# Shaping a minibinder for a Bacillus TRAG family protein

The binder covers a mostly helical surface on its target, a TRAG family protein from Bacillus. Leucine, isoleucine and alanine side chains form a nonpolar patch there, with asparagines, glutamines and acidic residues nearby.

Target sequence, possibly one domain of the protein: MESATNLLAGIILYLNQRHGNLYYLDLEKVREFVQQAKEKDPYLLELSELLKKDHPAYQMFSVLALSAKETRQGTISTLLRILDEQQEQYEKLEKQREYLGFQY

Starting minibinder, 67 residues: GPEERARRQFAVSLTALGIALGKPPSPEIIERIRDIIRDNPDAPSMDIVSAVLRLAFSQFAKDKAAQ

In silico complex, binder last:
Amino acid sequence: MESATNLLAGIILYLNQRHGNLYYLDLEKVREFVQQAKEKDPYLLELSELLKKDHPAYQMFSVLALSAKETRQGTISTLLRILDEQQEQYEKLEKQREYLGFQY
Amino acid sequence: GPEERARRQFAVSLTALGIALGKPPSPEIIERIRDIIRDNPDAPSMDIVSAVLRLAFSQFAKDKAAQ
């Protein structure tokens, strides 16, 4: 949980800086990033090599990229499961809002 | 500057809350985020966003348990 939370924080900070507009960052874009990191094992290492060392996510990506593959892939899979759970909860609340006429 | 940095931390924290809660944050949680940022002016953004995410997941678990 703590490692997946730290990874998520790093991803949000990375995508926020890369895009320069928080308005476009959502759960779907974060999930896409996590899926890429799951599918391509060296993804985080390659990304950390492109980041400046003072980037807020640099140390998180570097530490995870240099960890054992099982630890890295376990953390990524845990995060993907968390994001899927949040997506399911969001969809439930969307259905309840439509039924009740509820506004956010 | 430090004001600009705090504004950026607040903005990204709101995004993190939305992702972690699966719904808009309450005014109470928003004020706790302001307190976290204000009380930790020298903290790296990683630490701020991680603390915000832990807060959001704790609130999500409480909300789920109350169902």

All structures here are computer models, and all binding effects are predicted from them, not measured.

On the binder's first helix, V12 lies against target I12, L13 and N16, and T15 meets target L25. Binder I19 contacts target I12, D26 and L27, while A20 makes a backbone hydrogen bond to target Q86. The third helix contributes S45, M46, V49, S50, L53, F57 and F60.

Each step makes one or two swaps in the working design, the best binder so far. Swaps always name binder residues.

## Step 1: L21Y and S45G

With L21Y and S45G in place, the design is predicted to bind far worse. Beforehand, L21 grazes target Q86 and S45 rests on target L13; afterward, the binder has no reliable placement. Glycine may loosen the third helix, or tyrosine may crowd the interface, but the pair cannot be separated.

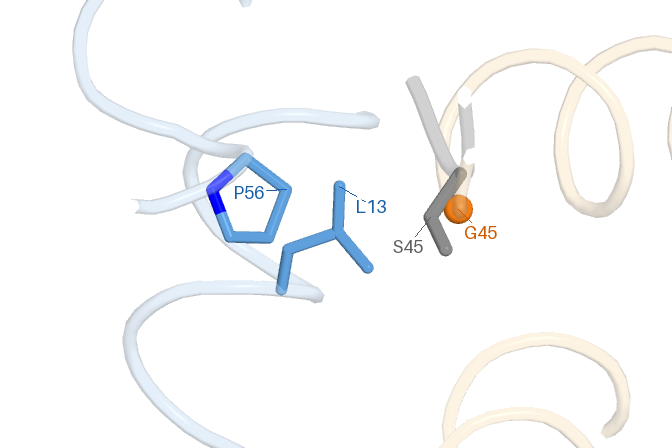
S45G beside target L13 and P56, with the old side chain in gray, the new in orange and target residues in blue. These views use one predicted model apiece and draw its polar contacts as dashes; the description keeps to bonds found in a majority of the models.

## Step 2: L21A and F57L

Predicted affinity for the L21A and F57L variant drops sharply. F57 lies against target L8 and I82, L21 brushes target Q86, and shrinking both leaves the binding position uncertain. Losing the ring's broad nonpolar face is one plausible cause.

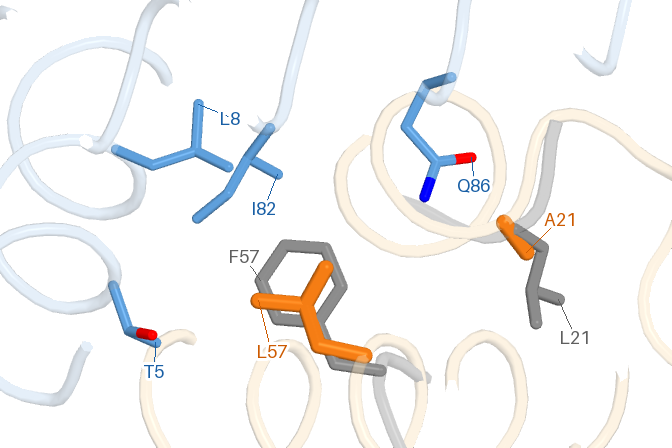
F57L and L21A with target T5, L8, I82 and Q86.

## Step 3: I19Y

Against the target, I19Y makes for a much worse predicted binder. Isoleucine fits among target I12, D26 and L27, whereas tyrosine yields no dependable complex. This site probably cannot accommodate a large ring with a polar tip.

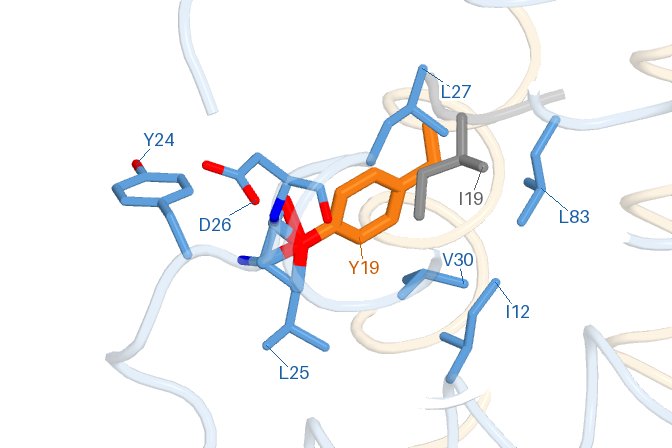
I19Y among target residues including I12, D26 and L27.

## Step 4: I19E

In silico, I19E should lower affinity greatly. The contacts with target I12, D26 and L27 again give way to an uncertain placement. Glutamate would bring a negative charge beside nonpolar groups and an aspartate, which likely carries a heavy cost.

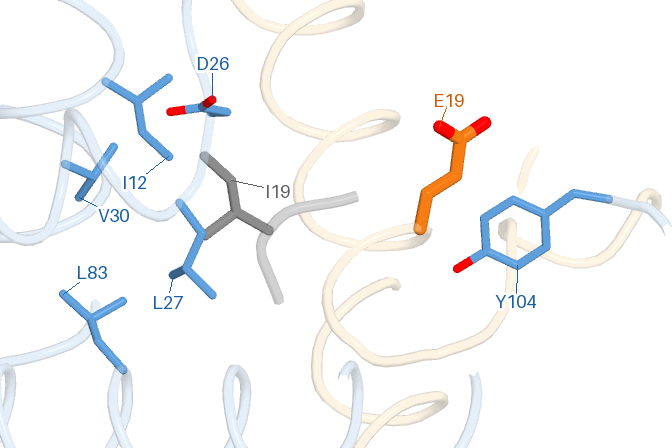
I19E laid onto the earlier design's pose, near target I12, D26 and L27.

## Step 5: P24A and V49A

When it comes to P24A and V49A, modelled binding gets far worse. V49 covers target A9 and L13, while P24 sits in a loop without lasting target contact. The variant finds no convincing fit, perhaps because it loses nonpolar coverage, loop rigidity or both.

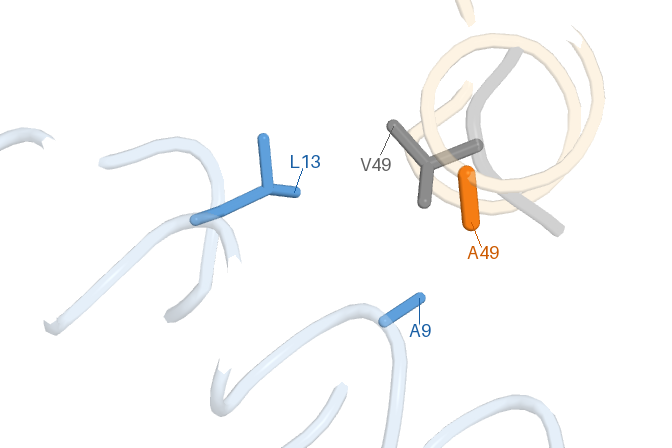
V49A with target A9 and L13.

## Step 6: I19S and L21F

The I19S and L21F swaps seem to hurt predicted binding badly. No trustworthy arrangement replaces I19's contacts with target I12, D26 and L27 or L21's light touch on target Q86. A need for compact nonpolar bulk at position 19 would fit serine, glutamate and tyrosine alike, though L21F may contribute here.

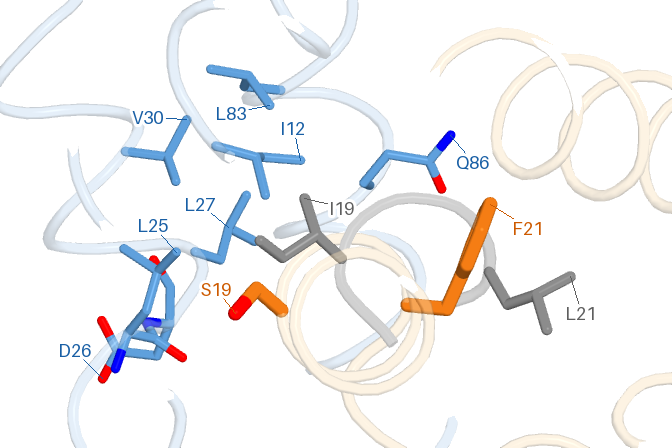
I19S and L21F laid onto the earlier design's pose, near target I12, L27 and Q86.

## Step 7: A11V and V12Y

With A11V and V12Y in place, the design is expected to bind far worse. A11 has no regular partner, but V12 nestles against target I12, L13 and N16. The variant cannot be placed with confidence; tyrosine may overfill that space, and valine at position 11 may suit the helix less than alanine.

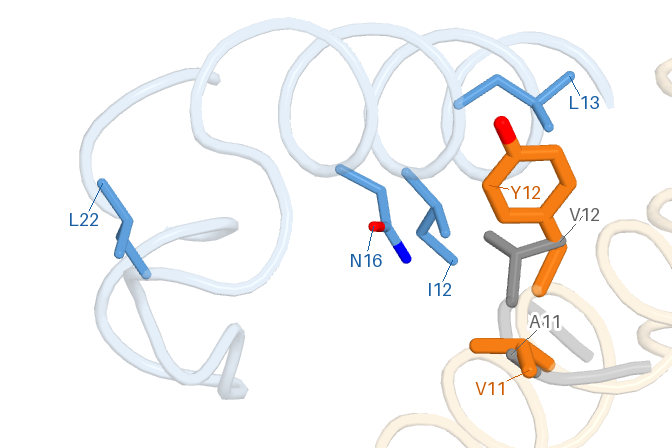
V12Y and A11V with target I12, L13, N16 and L22.

## Step 8: F60R

Predicted affinity for the F60R variant goes up. Phenylalanine lies against target Q86 and Q89; arginine stays against Q86 and adds a hydrogen bond to it. Binder I19 also gains contact with target L25. A long hydrogen-bond donor probably suits this polar stretch better than a nonpolar ring. This variant replaces the start as the working design.

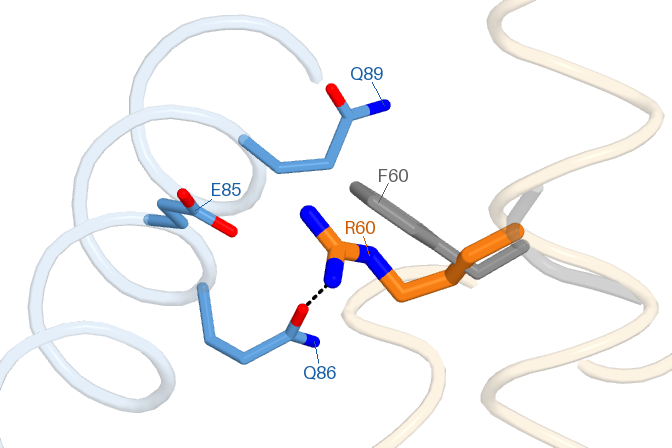
F60R with target E85, Q86 and Q89.

## Step 9: A11R

A11R makes for an essentially unchanged binder in the prediction. Alanine has no consistent target contact, and arginine only skims target N21, suggesting that position 11 is peripheral. The swap is not kept.

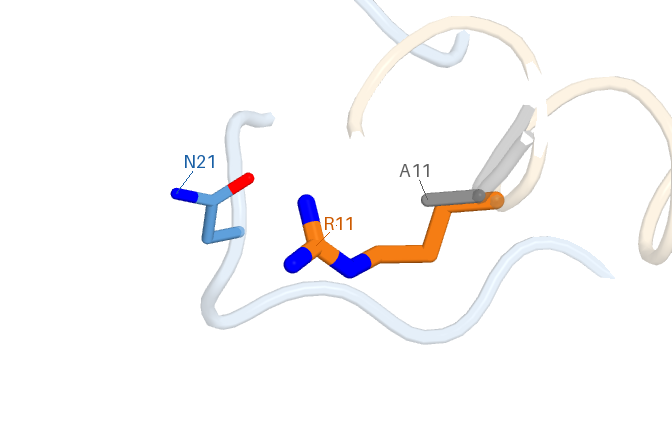
A11R with target N21.

## Step 10: A11R and M46A

In silico, A11R with M46A should lower affinity. M46 spreads across target N6, A9, G10, L13 and M60, whereas alanine only grazes target A9, L13, P56 and M60. Binder S45 also loses target L13, and R11 again skims target N21. Since A11R alone changes little, the likely cause is methionine's lost coverage, which nothing here replaces. Neither swap is kept.

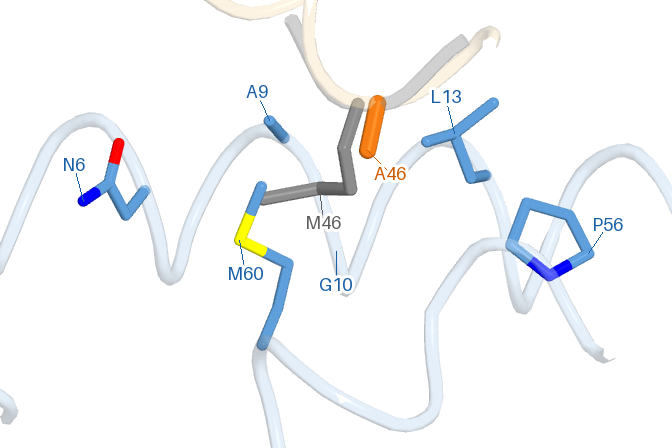
M46A with target N6, A9, G10, L13, P56 and M60.

## Step 11: V49N and R60Y

As for V49N and R60Y, computed binding gets much worse. V49 normally covers target A9 and L13, and R60 hydrogen-bonds to target Q86; the variant has no clear binding position. An amide may be too polar for that patch, and tyrosine may not reproduce arginine's bond.

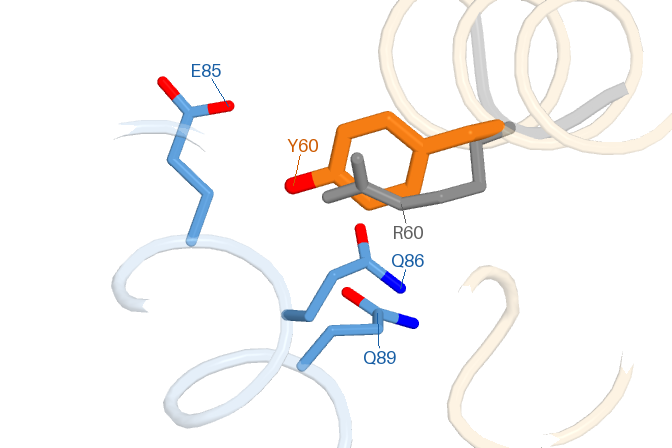
R60Y laid onto the earlier design's pose, with target E85, Q86 and Q89.

## Step 12: L53K and R60S

The L53K and R60S swaps seem to hurt predicted binding severely. L53 sits over target T5, L8, A9 and I12, and R60 reaches target Q86, but no credible complex forms after the swaps. Lysine would put charge on a largely nonpolar surface, and serine is probably too short for arginine's role.

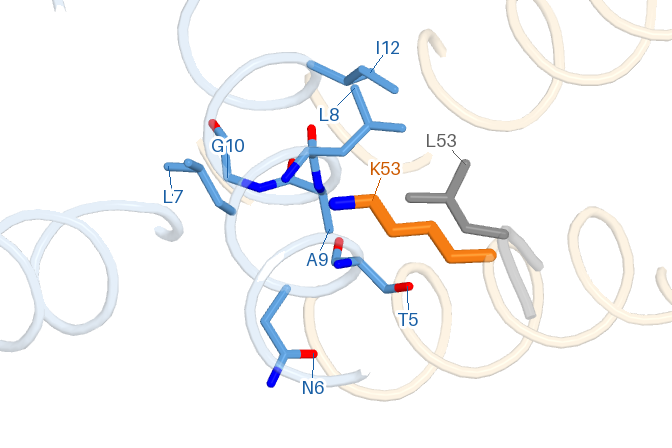
L53K laid onto the earlier design's pose, near target T5, L8, A9 and I12.

## Step 13: M46A and S50K

With M46A and S50K in place, the design is predicted to bind better. Of methionine's broad contacts, A46 keeps only target M60. Position 50 trades a hydrogen bond with target N6 for lysine resting along target N6 and M60.

Elsewhere, binder G18 and K23 gain backbone hydrogen bonds to target Y90, and I19 exchanges target L25 for L8. Binder V12 loses target L13, and A16 eases away from target I12. Given step 10, lysine may compensate for the missing methionine as the binder settles differently, though S50K is not tested alone. Both swaps join F60R in the working design.

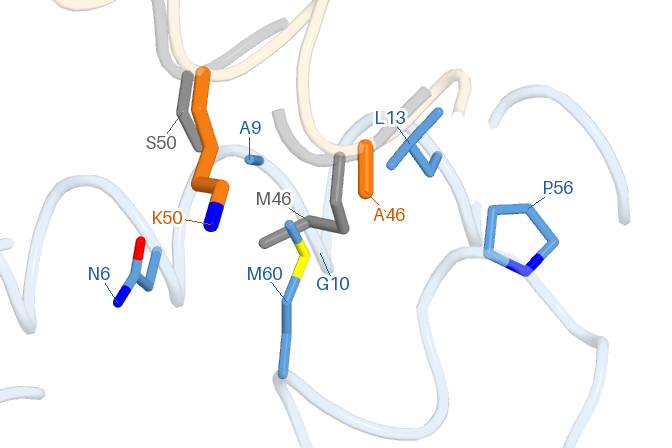
M46A and S50K near target N6, A9, L13 and M60.

## Step 14: G22E and R60S

Predicted affinity for the G22E and R60S variant falls steeply. Loop residue G22 lightly touches target Q86, Q89, Y90 and L93, while R60 bonds to target Q86 and leans on Q89. The variant's placement is unresolved. Glutamate may crowd or distort the loop, and serine may forfeit the hydrogen bond.

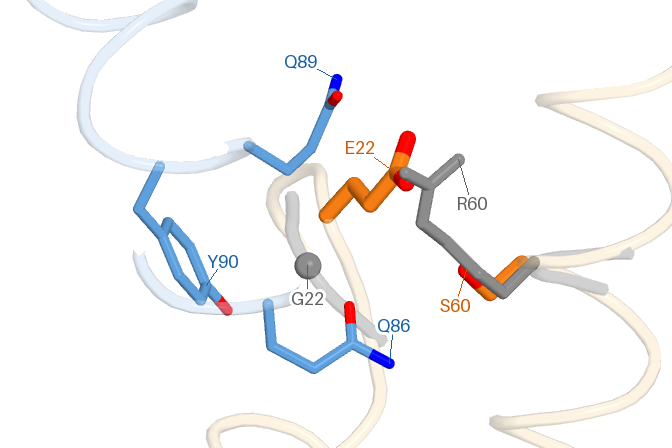
G22E and R60S laid onto the earlier design's pose, with target Q86, Q89 and Y90.

## Step 15: A16M and L53Y

Together, A16M and L53Y make for a far worse predicted binder. A16 just reaches target I12, and L53 covers target T5, L8 and A9. Enlarging both leaves no reliable fit, possibly because the extra bulk holds the binder's helices off the surface.

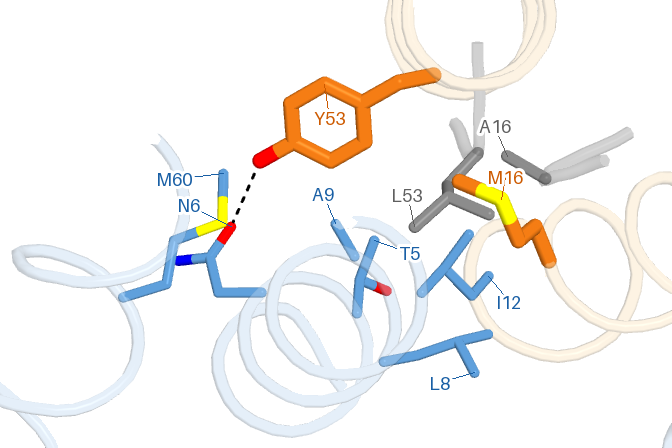
L53Y and A16M near target T5, L8, A9 and I12.

## Step 16: V12F and A46T

In silico, V12F with A46T should lower affinity sharply. V12 contacts target N16 and A46 contacts target M60, while the variant's contacts cannot be assigned. As in step 7, a ring at position 12 may be too large, but both results involve a second swap.

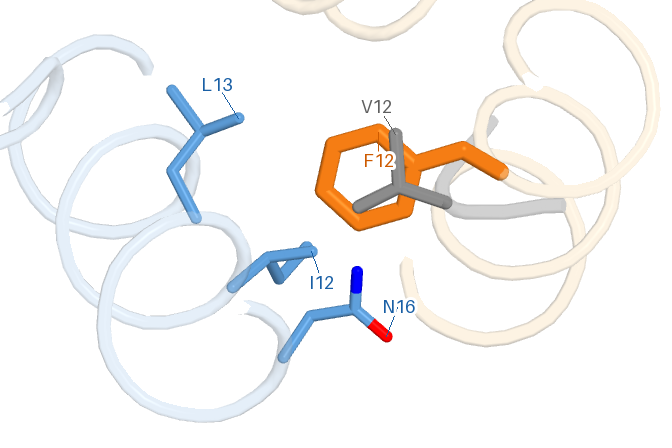
V12F with target I12, L13 and N16.

## Step 17: A20G and F57M

When it comes to A20G and F57M, modelled binding gets far worse. Position 20 loses its backbone hydrogen bond to target Q86. F57 lies firmly against target M1, L8 and I82, whereas methionine only brushes target M1, T5 and I82. Binder G18 and K23 also lose their bonds to target Y90.

A new backbone hydrogen bond from binder I19 to target Q86 and a salt bridge from binder R60 to target E85 evidently do not compensate. A more flexible helix, the missing ring or both may be responsible.

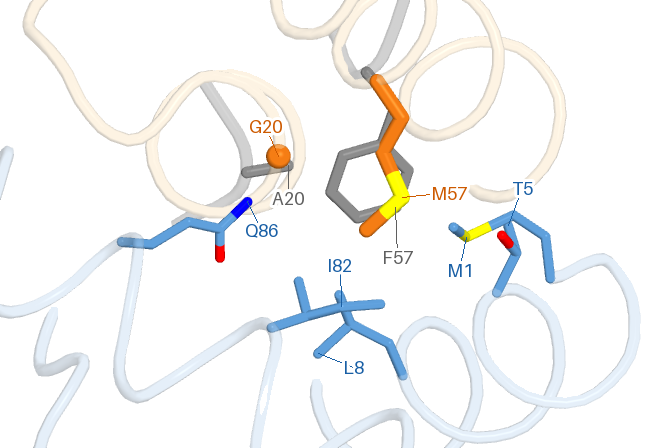
F57M and A20G with target M1, T5, L8, I82 and Q86.

## Step 18: L53G and K64M

The L53G and K64M swaps seem to hurt predicted binding greatly. They remove the leucine covering target T5, L8 and A9 and the charge that pairs with target E85, and no dependable complex results. Either loss could matter, as could glycine's tendency to weaken helices.

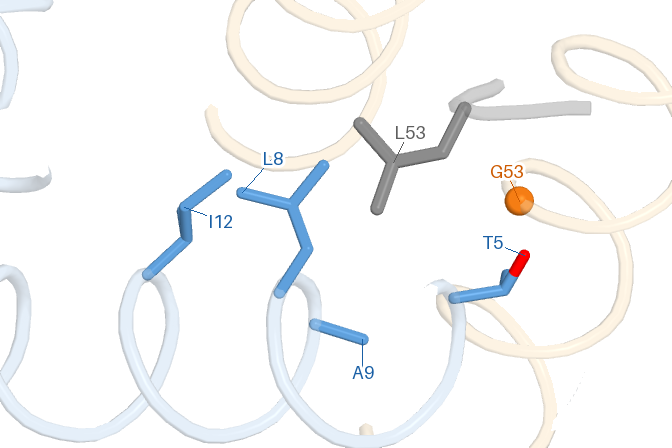
L53G with target T5, L8, A9 and I12.

## Step 19: T15D and G18R

With T15D and G18R in place, the design is expected to bind better. D15 rests against target L25 as threonine does, and R18 retains glycine's backbone hydrogen bond to target Y90, so the contacts do not explain the gain. Replacing glycine may steady the first helix, and D15 and R18 are suitably spaced to attract each other, but both ideas are conjecture. The working design takes both swaps.

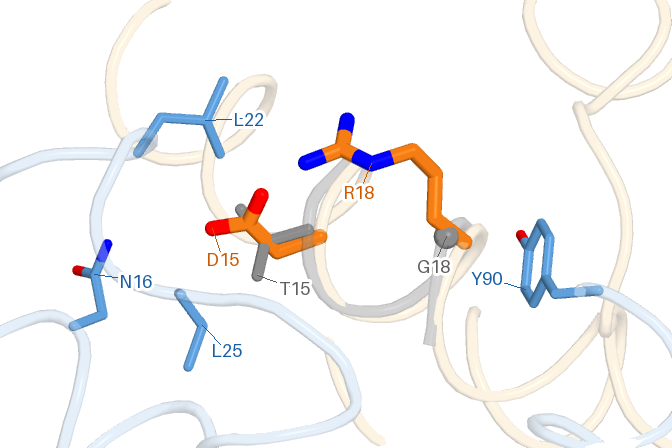
G18R and T15D with target N16, L22, L25 and Y90.

## What this target wants from a binder

The best design comes from step 19 and carries T15D, G18R, M46A, S50K and F60R. It is predicted to bind far better than the start, with a confidently modelled interface.

Final sequence: GPEERARRQFAVSLDALRIALGKPPSPEIIERIRDIIRDNPDAPSADIVKAVLRLAFSQRAKDKAAQ

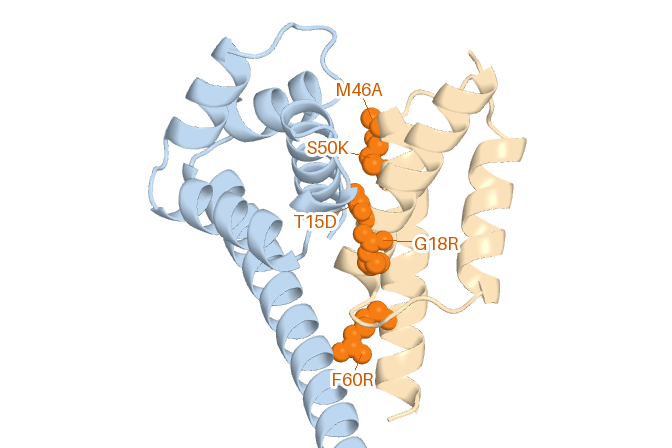
The whole final complex, with the target in pale blue, the binder in pale orange and side chains that differ from the start as orange spheres.

The predictions favor a closely fitted nonpolar center. Binder I19 lies against target L8, I12, L25 and L27, and has the clearest support, since either tyrosine or glutamate alone is very damaging there. Binder V49 covers target A9 and L13, L53 covers target T5, L8 and A9, and F57 meets target T5, L8 and I82. Paired swaps suggest keeping aliphatic side chains at 49 and 53, an aromatic ring at 57 and a compact residue at 12.

Around that center, they favor polar partners. Binder R60 hydrogen-bonds to target Q86, while binder R54 and K64 form salt bridges with target E2 and E85, respectively. Backbone hydrogen bonds link binder A20 to target Q86, and binder R18 and K23 to target Y90. Alanine at 46 is favored together with lysine at 50, both against target M60, and aspartate at 15 together with arginine at 18.

The predictions argue against putting charged or polar side chains in the nonpolar center, adding rings at binder positions 12, 19 or 53, trimming 49, 53 or 57, and introducing glycine into the contacting helices. Apart from position 19, these warnings rest on paired swaps, so each is less certain on its own.